# Substitutions in a nanobody against translation initiation factor IF-2

The target was translation initiation factor IF-2 from Cellulophaga, possibly a single domain of it: MKNIYYSAIFLLCASYTQAQEGSININQDGNIQKLLDIYKSTEEDSDDFQIQIYNGSLSGANSKKSNLDADFPDWKTKIDHVDTDYRVRIKDIKTALEAERKYLEVRKKYPAAIIITPK

The starting binder was a 124-residue nanobody: EVQLLESGGGEVQPGGSLRLSCAASGFTFSSAYMSWYRQAPGKQREWVSIILSDGRTEYAESVKGRFTISRDNAKNTLYLQMSSLRAEDTAVYYCAREPGISGSNSGSPTPQYWGQGTLVTVKP

Here is the predicted structure of the unmutated complex.
């Protein structure tokens, strides 16, 4: 009885999943990867310090990121989109000491810089 | 409530010196990053100097070597010692508490907190 239920439930779950596998499964896999990438990025940012040097329009963010990358080519930077604003942030900062060191350096050219502490 | 009150501005001859003070209240001063900004007539407000909670400092290139930022955590007071003053240093000087964003990838930064400003005039 229990083995029959286990086998029947497993087959039903497999059939249900395969019934959605057609064109939707390919799109679902692509969307799942995008969601996982977003989730991983969000969780990684929550664990790290960051430095934000810009908040505003997309064109302004692109310009600031280009300048920031030219000034600090070894630093990881990213544009984050939140609501209607675009934010240029320095990423992958693991300690407060590193954050403060980079903050003092970047403020010489980007005095609007703000430290973002982890959760 | 965050409050910042600047003082020590006035008229001075070129090459002269002034010491600005900023009395702070309404926050834990010893853990804050504190800055001076200035605004000349008809110009945008510009950053002058910052001091971190551990006493490390940075300066705008235009004032480096002439201005010294310091803090007295026992008196909740920020200072700017200005030396070798020039006509282009004429401005309203503002004390600021620099904000941060805690724990949020999606958070907006809080506004900076500003004092009322103190006028420094370097006579031609």
């Amino acid at each position: 009885m229990k083995n029959i239920y286990y086998s029947a439930i497993f087959l039903l779950c497999a059939s249900y999943t395969q019934a959605q596998e057609g064109s939707i499964n390919i799109n679902q896999d692509g969307n799942i990867q995008k969601l996982l990438d977003i989730y991983k990025s969000t969780e990684e940012d929550s664990d790290d310090f960051q430095i934000q040097i810009y908040n505003g329009s997309l064109s302004g963010a692109n310009s600031k990121k280009s300048n920031l990358d030219a000034d600090f080519p070894d630093w990881k930077t990213k544009i984050d989109h939140v609501d209607t604003d675009y934010r240029v942030r320095i990423k992958d900062i693991k300690t407060a000491l590193e954050a403060e060191r980079k903050y003092l350096e970047v403020r010489k050219k980007y005095p609007a810089a703000i430290i973002i502490t982890p959760k | 409530e965050v409050q910042l009150l600047e003082s020590g501005g006035g008229e001075v001859q070129p090459g002269g010196s002034l010491r600005l003070s900023c009395a702070a209240s309404g926050f834990t001063f010893s853990s804050a990053y504190m800055s001076w900004y200035r605004q000349a007539p008809g110009k945008q407000r510009e950053w002058v100097s910052i001091i971190l909670s551990d006493g490390r400092t940075e300066y705008a290139e235009s004032v480096k070597g002439r201005f010294t930022i310091s803090r007295d955590n026992a008196k909740n007071t920020l200072y700017l010692q200005m030396s070798s003053l020039r006509a282009e240093d004429t401005a309203v000087y503002y004390c600021a508490r620099e904000p941060g964003i805690s724990g949020s990838n999606s958070g907006s930064p809080t506004p900076q907190y500003w004092g009322q400003g103190t006028l420094v005039t370097v006579k031609p």

The site had two parts. A helical face of the target presented Glu100, Tyr103, Leu104, Arg107 and Lys108, while a strand carrying Ile114, Ile115 and Ile116 ran into a tail of Thr117, Pro118 and Lys119. The starting nanobody met the helix mainly with CDR2 and Tyr33 of CDR1, and its CDR3 lay along the strand, pairing backbone to backbone.

Residues are numbered sequentially along each chain, without an antibody numbering scheme. All structures and binding effects here are model predictions, and experiments might show otherwise.

Variant 1. With R56L in CDR2, the modelled interface improved greatly. The binder's Arg56 had formed a salt bridge with target Glu100 and rested against target Leu104. Leucine kept only the Leu104 contact. Elsewhere, binder Tyr33 lost its hydrogen bond to target Glu100, and the backbone of binder Gly107 gained one to target Gln52. A compact hydrophobic side chain apparently suited this spot better than a long, flexible, charged one, even at the price of a salt bridge. This variant became the current lead.

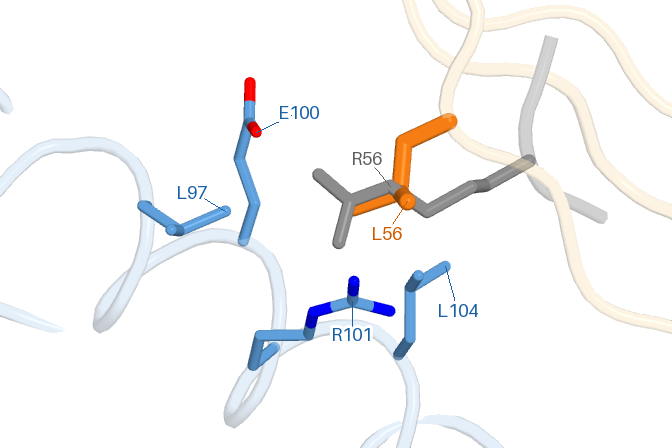
R56L is shown with the old side chain in gray, the new one in orange, and target Leu97, Glu100, Arg101 and Leu104 in blue. Here and below, any dashes link polar atoms that lie close in one sampled model; only those that persist from model to model count as bonds in the text.

Variant 2. Y33G in CDR1 was paired with E58K in CDR2, and the modelled interface deteriorated sharply. In the current lead, binder Tyr33 lay against target Tyr103 and Ile115, while binder Glu58 touched target Leu104 and formed a salt bridge with target Lys108. The variant could not be placed reliably, so there were no new contacts to read. Removing the aromatic ring or putting a positive charge near that lysine could each have done harm.

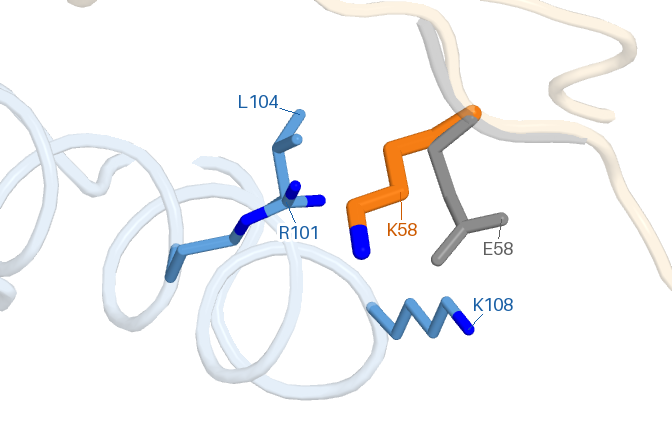
E58K is laid onto the earlier design's pose, beside target Arg101, Leu104 and Lys108.

Variant 3. Two CDR3 substitutions, S102L and S104H, improved the modelled interface. Both positions kept their backbone hydrogen bonds, 102 with target Ile115 and Thr117, and 104 with target Thr117. The new leucine also packed against target Ile114 and Ile116, and the histidine added target Pro118 to an existing contact with Lys119. The bond from binder Gly107 to target Gln52 was lost. Covering the strand's isoleucines plausibly helped, although neither substitution was tested alone here. Both were carried forward.

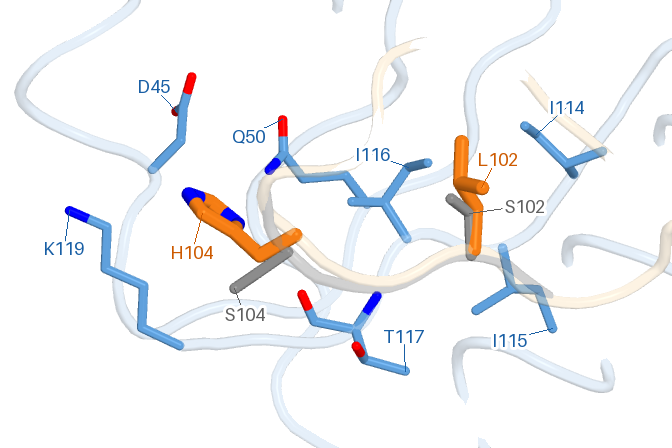
S102L and S104H appear with the target stretch from Ile114 to Thr117 and with Lys119.

Variant 4. Y33R, a single change in CDR1, made the modelled interface deteriorate severely. Tyrosine had packed against target Tyr103 and Ile115, whereas the arginine variant gave no dependable binding geometry. This largely nonpolar patch probably favored a ring of tyrosine's size over a flexible, charged chain. The current lead kept Tyr33.

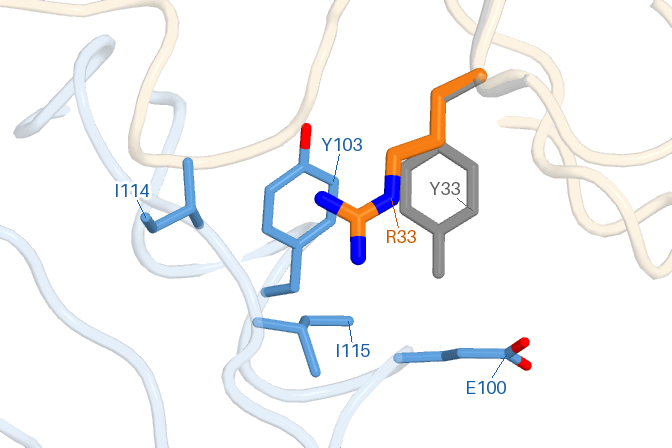
Y33R is superimposed on the earlier design's pose, with target Glu100, Tyr103, Ile114 and Ile115.

Variant 5. When E58Y in CDR2 was combined with L102W in CDR3, the modelled interface deteriorated steeply. The tyrosine removed the charge that had paired with target Lys108, and the tryptophan put a much larger group where leucine had fitted against target Ile114 and Ile116. Crowding at the strand was one possible cause, but with no trustworthy pose and two simultaneous changes, it remained a guess. Neither was kept.

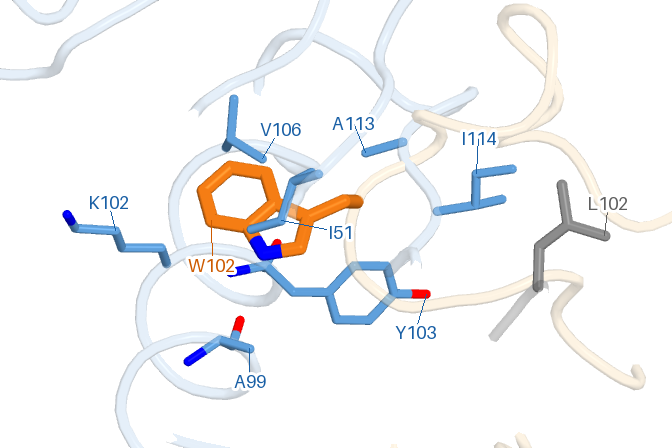
L102W is overlaid on the earlier design's pose, among target residues including Tyr103, Val106, Ala113 and Ile114.

Variant 6. D54S in CDR2 came with H104S in CDR3, and the modelled interface deteriorated. Binder Asp54 had sat close to the like charge of target Glu100. Serine formed a hydrogen bond to that glutamate instead, and binder Tyr33 regained its own. In CDR3, however, Ser104 only grazed target Ile116, giving up the histidine's backbone bond to target Thr117 and its packing against Pro118 and Lys119. Binder Leu102 also lost contact with target Ile116. The losses along the strand may have outweighed the gains at the helix, and the current lead stayed as it was.

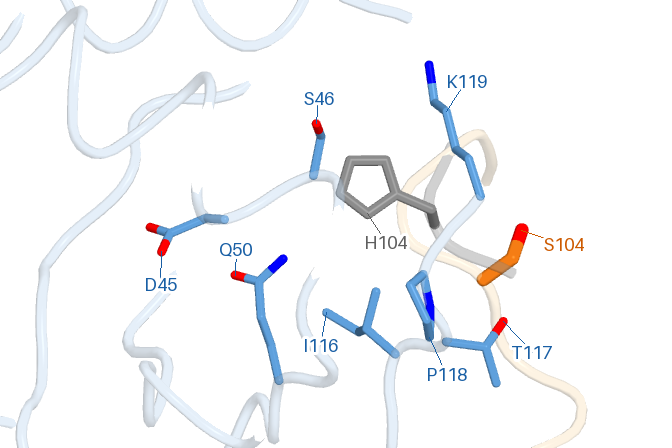
H104S is drawn near target Asp45, Ser46, Gln50 and Ile116 through Lys119.

Variant 7. D54S in CDR2, this time with G100I in CDR3, improved the modelled interface. Ser54 replaced the charge repulsion with backbone and side-chain hydrogen bonds to target Glu100, and binder Tyr33 and Ser53 bonded to the same glutamate. Binder Ile100 made only light contact with target Ile114 and Ile115, where glycine had formed a backbone bond to Ile115. Some contacts with target Arg107 and Lys108 also disappeared. The network around the glutamate offered the most visible explanation, though the isoleucine's share could not be separated out. Both substitutions joined the current lead.

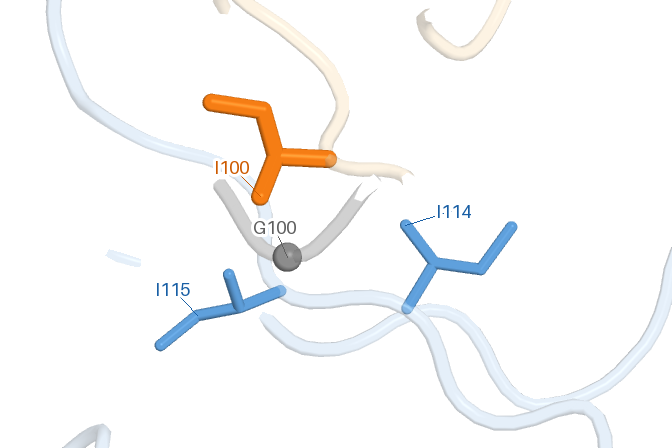
G100I is shown beside target Ile114 and Ile115, with the old binder laid onto the new pose.

Variant 8. Y33W in CDR1 and L56I in CDR2 caused a large deterioration of the modelled interface. Tryptophan still packed against target Glu100, Tyr103 and Ile115, but lacked the tyrosine's hydrogen bond to the glutamate. Binder Leu56 had nestled among target Leu97, Glu100, Arg101 and Leu104, a surface that isoleucine merely skimmed. Binder Ser53 and the backbone of Ser54 also lost their bonds to target Glu100. Both changes were chemically conservative, which suggested that exact shape mattered at one or both positions. The pair was dropped.

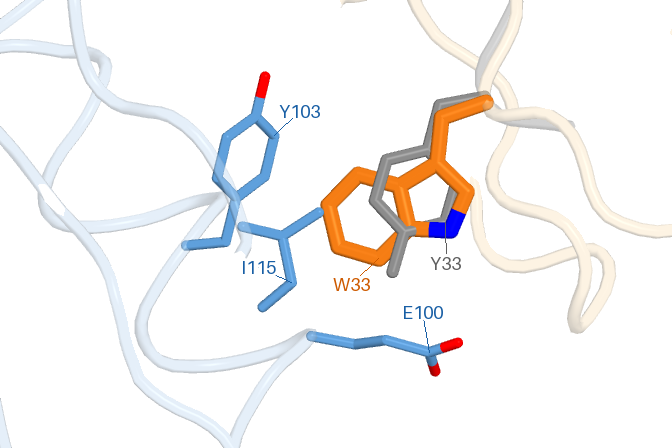
Y33W is pictured with target Glu100, Tyr103 and Ile115.

Variant 9. After S53H in CDR2 and E98D in CDR3, the modelled interface deteriorated markedly. Histidine preserved the serine's hydrogen bond to target Glu100, but binder Ser54 lost its backbone bond to that residue, and binder Leu56 came away from target Leu97 and Glu100. Binder Glu98 had lightly touched target Tyr103 and Arg107, while the shorter aspartate made no lasting contact. The bulkier histidine may have shifted CDR2, although the aspartate could also have contributed. Neither was carried forward.

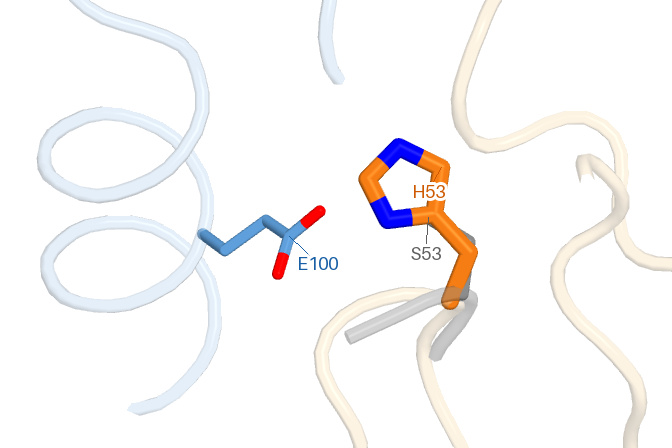
S53H is shown next to target Glu100, with the old binder superimposed on the new pose.

Variant 10. I100E changed CDR3 alone, and the modelled interface deteriorated. The isoleucine had brushed target Ile114 and Ile115, and the glutamate brushed target Ile115 and Thr117. Binder Leu102 and Pro109 even gained contacts, so the contacts did not explain the result well. Holding a charge beside a hydrophobic strand may have been costly. The current lead retained Ile100.

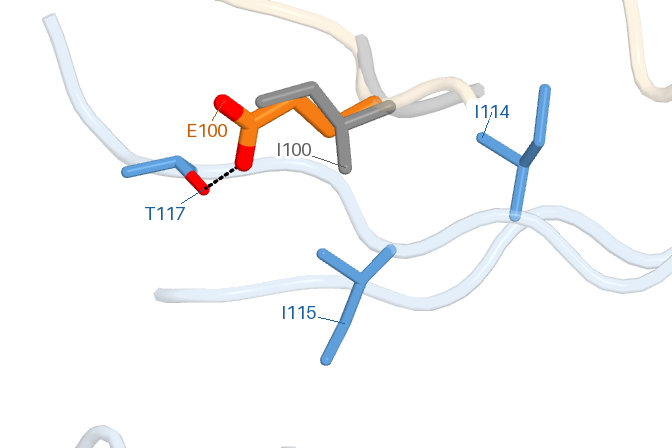
I100E appears alongside target Ile114, Ile115 and Thr117.

Variant 11. With L52F and S54M, both in CDR2, the modelled interface deteriorated. Phenylalanine met the same target residues as leucine had: Glu100, Tyr103 and Leu104. Methionine lost the serine's hydrogen bonds and made only glancing contact with target Ala96 and Glu100. Binder Tyr33 lost its bond to that glutamate and its packing against target Tyr103, and the salt bridge from binder Glu58 to target Lys108 broke. The added bulk and the missing hydroxyl probably disturbed the polar network, and the variant was set aside.

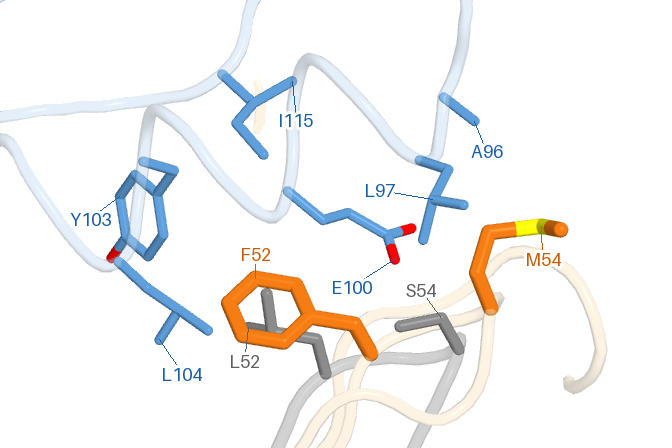
L52F and S54M are drawn with target Ala96, Leu97, Glu100, Tyr103, Leu104 and Ile115.

Variant 12. G103Y and H104P in CDR3 left the modelled interface essentially unchanged. The new tyrosine traded the glycine's backbone bond with target Thr117 for packing against target Ser46, Pro118 and Lys119. Proline made no persistent contact, but the histidine it replaced had by now only grazed target Pro118. Binder Asn105 picked up contacts with target Arg89 and Ile116. Gains and losses seemed to cancel, and the current lead stood.

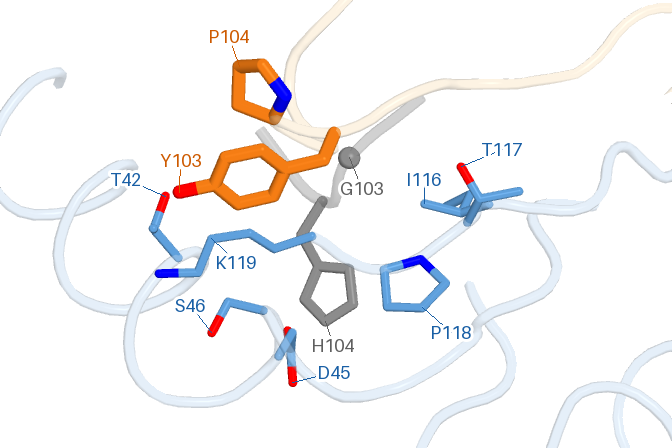
G103Y and H104P are shown among target residues including Ser46, Thr117, Pro118 and Lys119.

Variant 13. L52R in CDR2 together with E98W in CDR3 made the modelled interface deteriorate drastically. Binder Leu52 had sat against target Glu100, Tyr103 and Leu104, and binder Glu98 had been in light contact with target Tyr103 and Arg107. No reliable pose emerged for the variant. Burying a charge at position 52 or fitting a large ring at position 98 could have been responsible. Both were discarded.

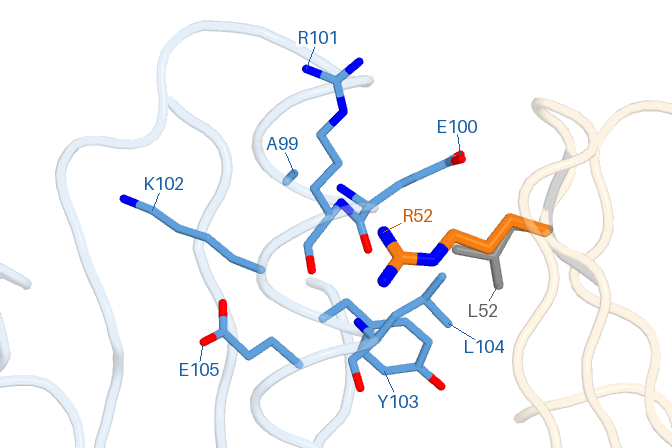
L52R is laid onto the earlier design's pose, against the target stretch from Ala99 to Glu105.

Variant 14. With E58G in CDR2 and H104S in CDR3, the modelled interface held about level. Glycine gave up the salt bridge to target Lys108 and scarcely reached target Leu104. Serine exchanged a faint contact with target Pro118 for equally faint ones with target Arg89 and Ile116. The salt bridge therefore looked dispensable in this background, which made its loss alone a less likely explanation for variants 2 and 5. The current lead was not replaced.

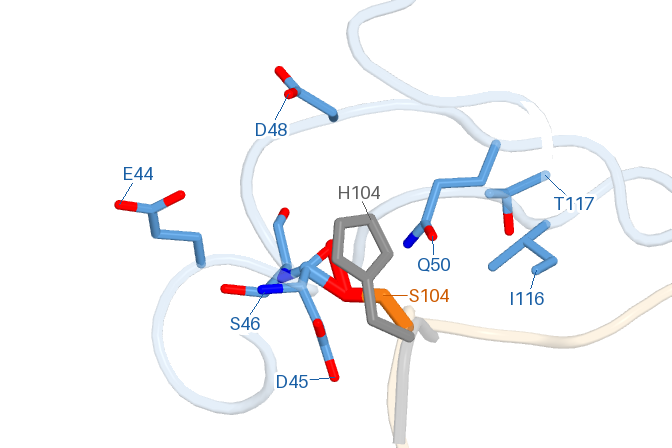
H104S is pictured with target residues including Asp45, Gln50, Ile116 and Thr117.

Variant 15. H104S on its own in CDR3 made no appreciable difference to the modelled interface. In place of the histidine's light touch on target Pro118, serine skimmed target Asp45, Arg89 and Ile116, while binder Asn105 gained hydrogen bonds to target Arg87 and Arg89. The histidine seemed to contribute little at this stage. It had been more closely engaged in the design from which variant 6 was made, so its value may have depended on its surroundings. The substitution was not adopted.

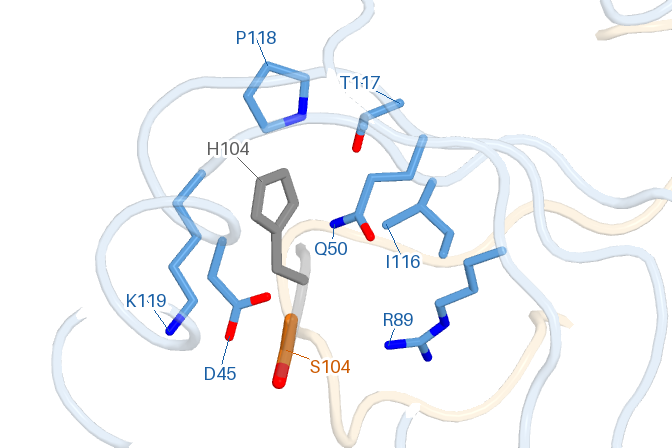
H104S appears with target Asp45, Gln50, Arg89 and Ile116 through Lys119.

The best design overall was variant 7, which carried D54S, R56L, G100I, S102L and S104H. Its modelled interface was confidently predicted and greatly improved over the start.

Its sequence was: EVQLLESGGGEVQPGGSLRLSCAASGFTFSSAYMSWYRQAPGKQREWVSIILSSGLTEYAESVKGRFTISRDNAKNTLYLQMSSLRAEDTAVYYCAREPIILGHNSGSPTPQYWGQGTLVTVKP

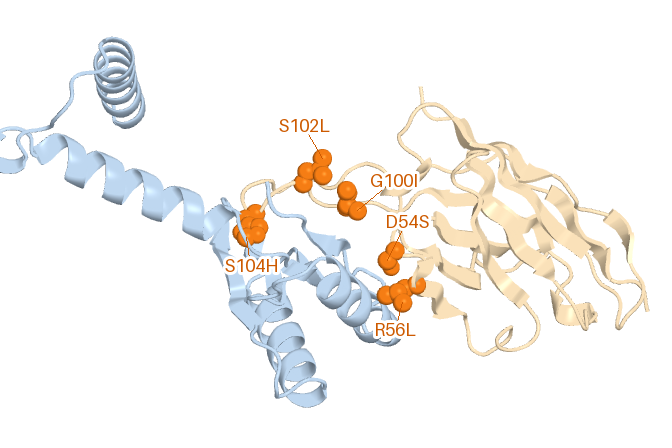
The whole final complex is shown with the target in pale blue, the binder in pale orange, and the side chains that differ from the start as orange spheres.

On the target's helix, the predictions favored surrounding Glu100 with neutral hydrogen-bond donors and covering the nearby surface with medium-sized hydrophobic side chains. In the binder, that meant small serines at 53 and 54, leucines at 52 and 56, and tyrosine at 33, which both bonded to the glutamate and packed against target Tyr103 and Ile115. Leucine at 56 was strongly preferred to arginine, despite the salt bridge that arginine offered.

Along the target's strand, the predictions favored backbone pairing with Ile115 and Thr117, supplied in the final design by binder Ile101 and Gly103. The best design also had aliphatic side chains at binder positions 100 to 102, with Ile101 covering target Ile114 and Ile116. Binder positions 103 and 104 tolerated change in that design, and 58 tolerated glycine.

The predictions argued against replacing binder Tyr33 or placing a negative charge at binder position 100. Larger side chains at 52, 53, 54 and 102, isoleucine at 56 and changes at 98 also appeared in disfavored variants, though always alongside a second substitution, so those warnings were less certain.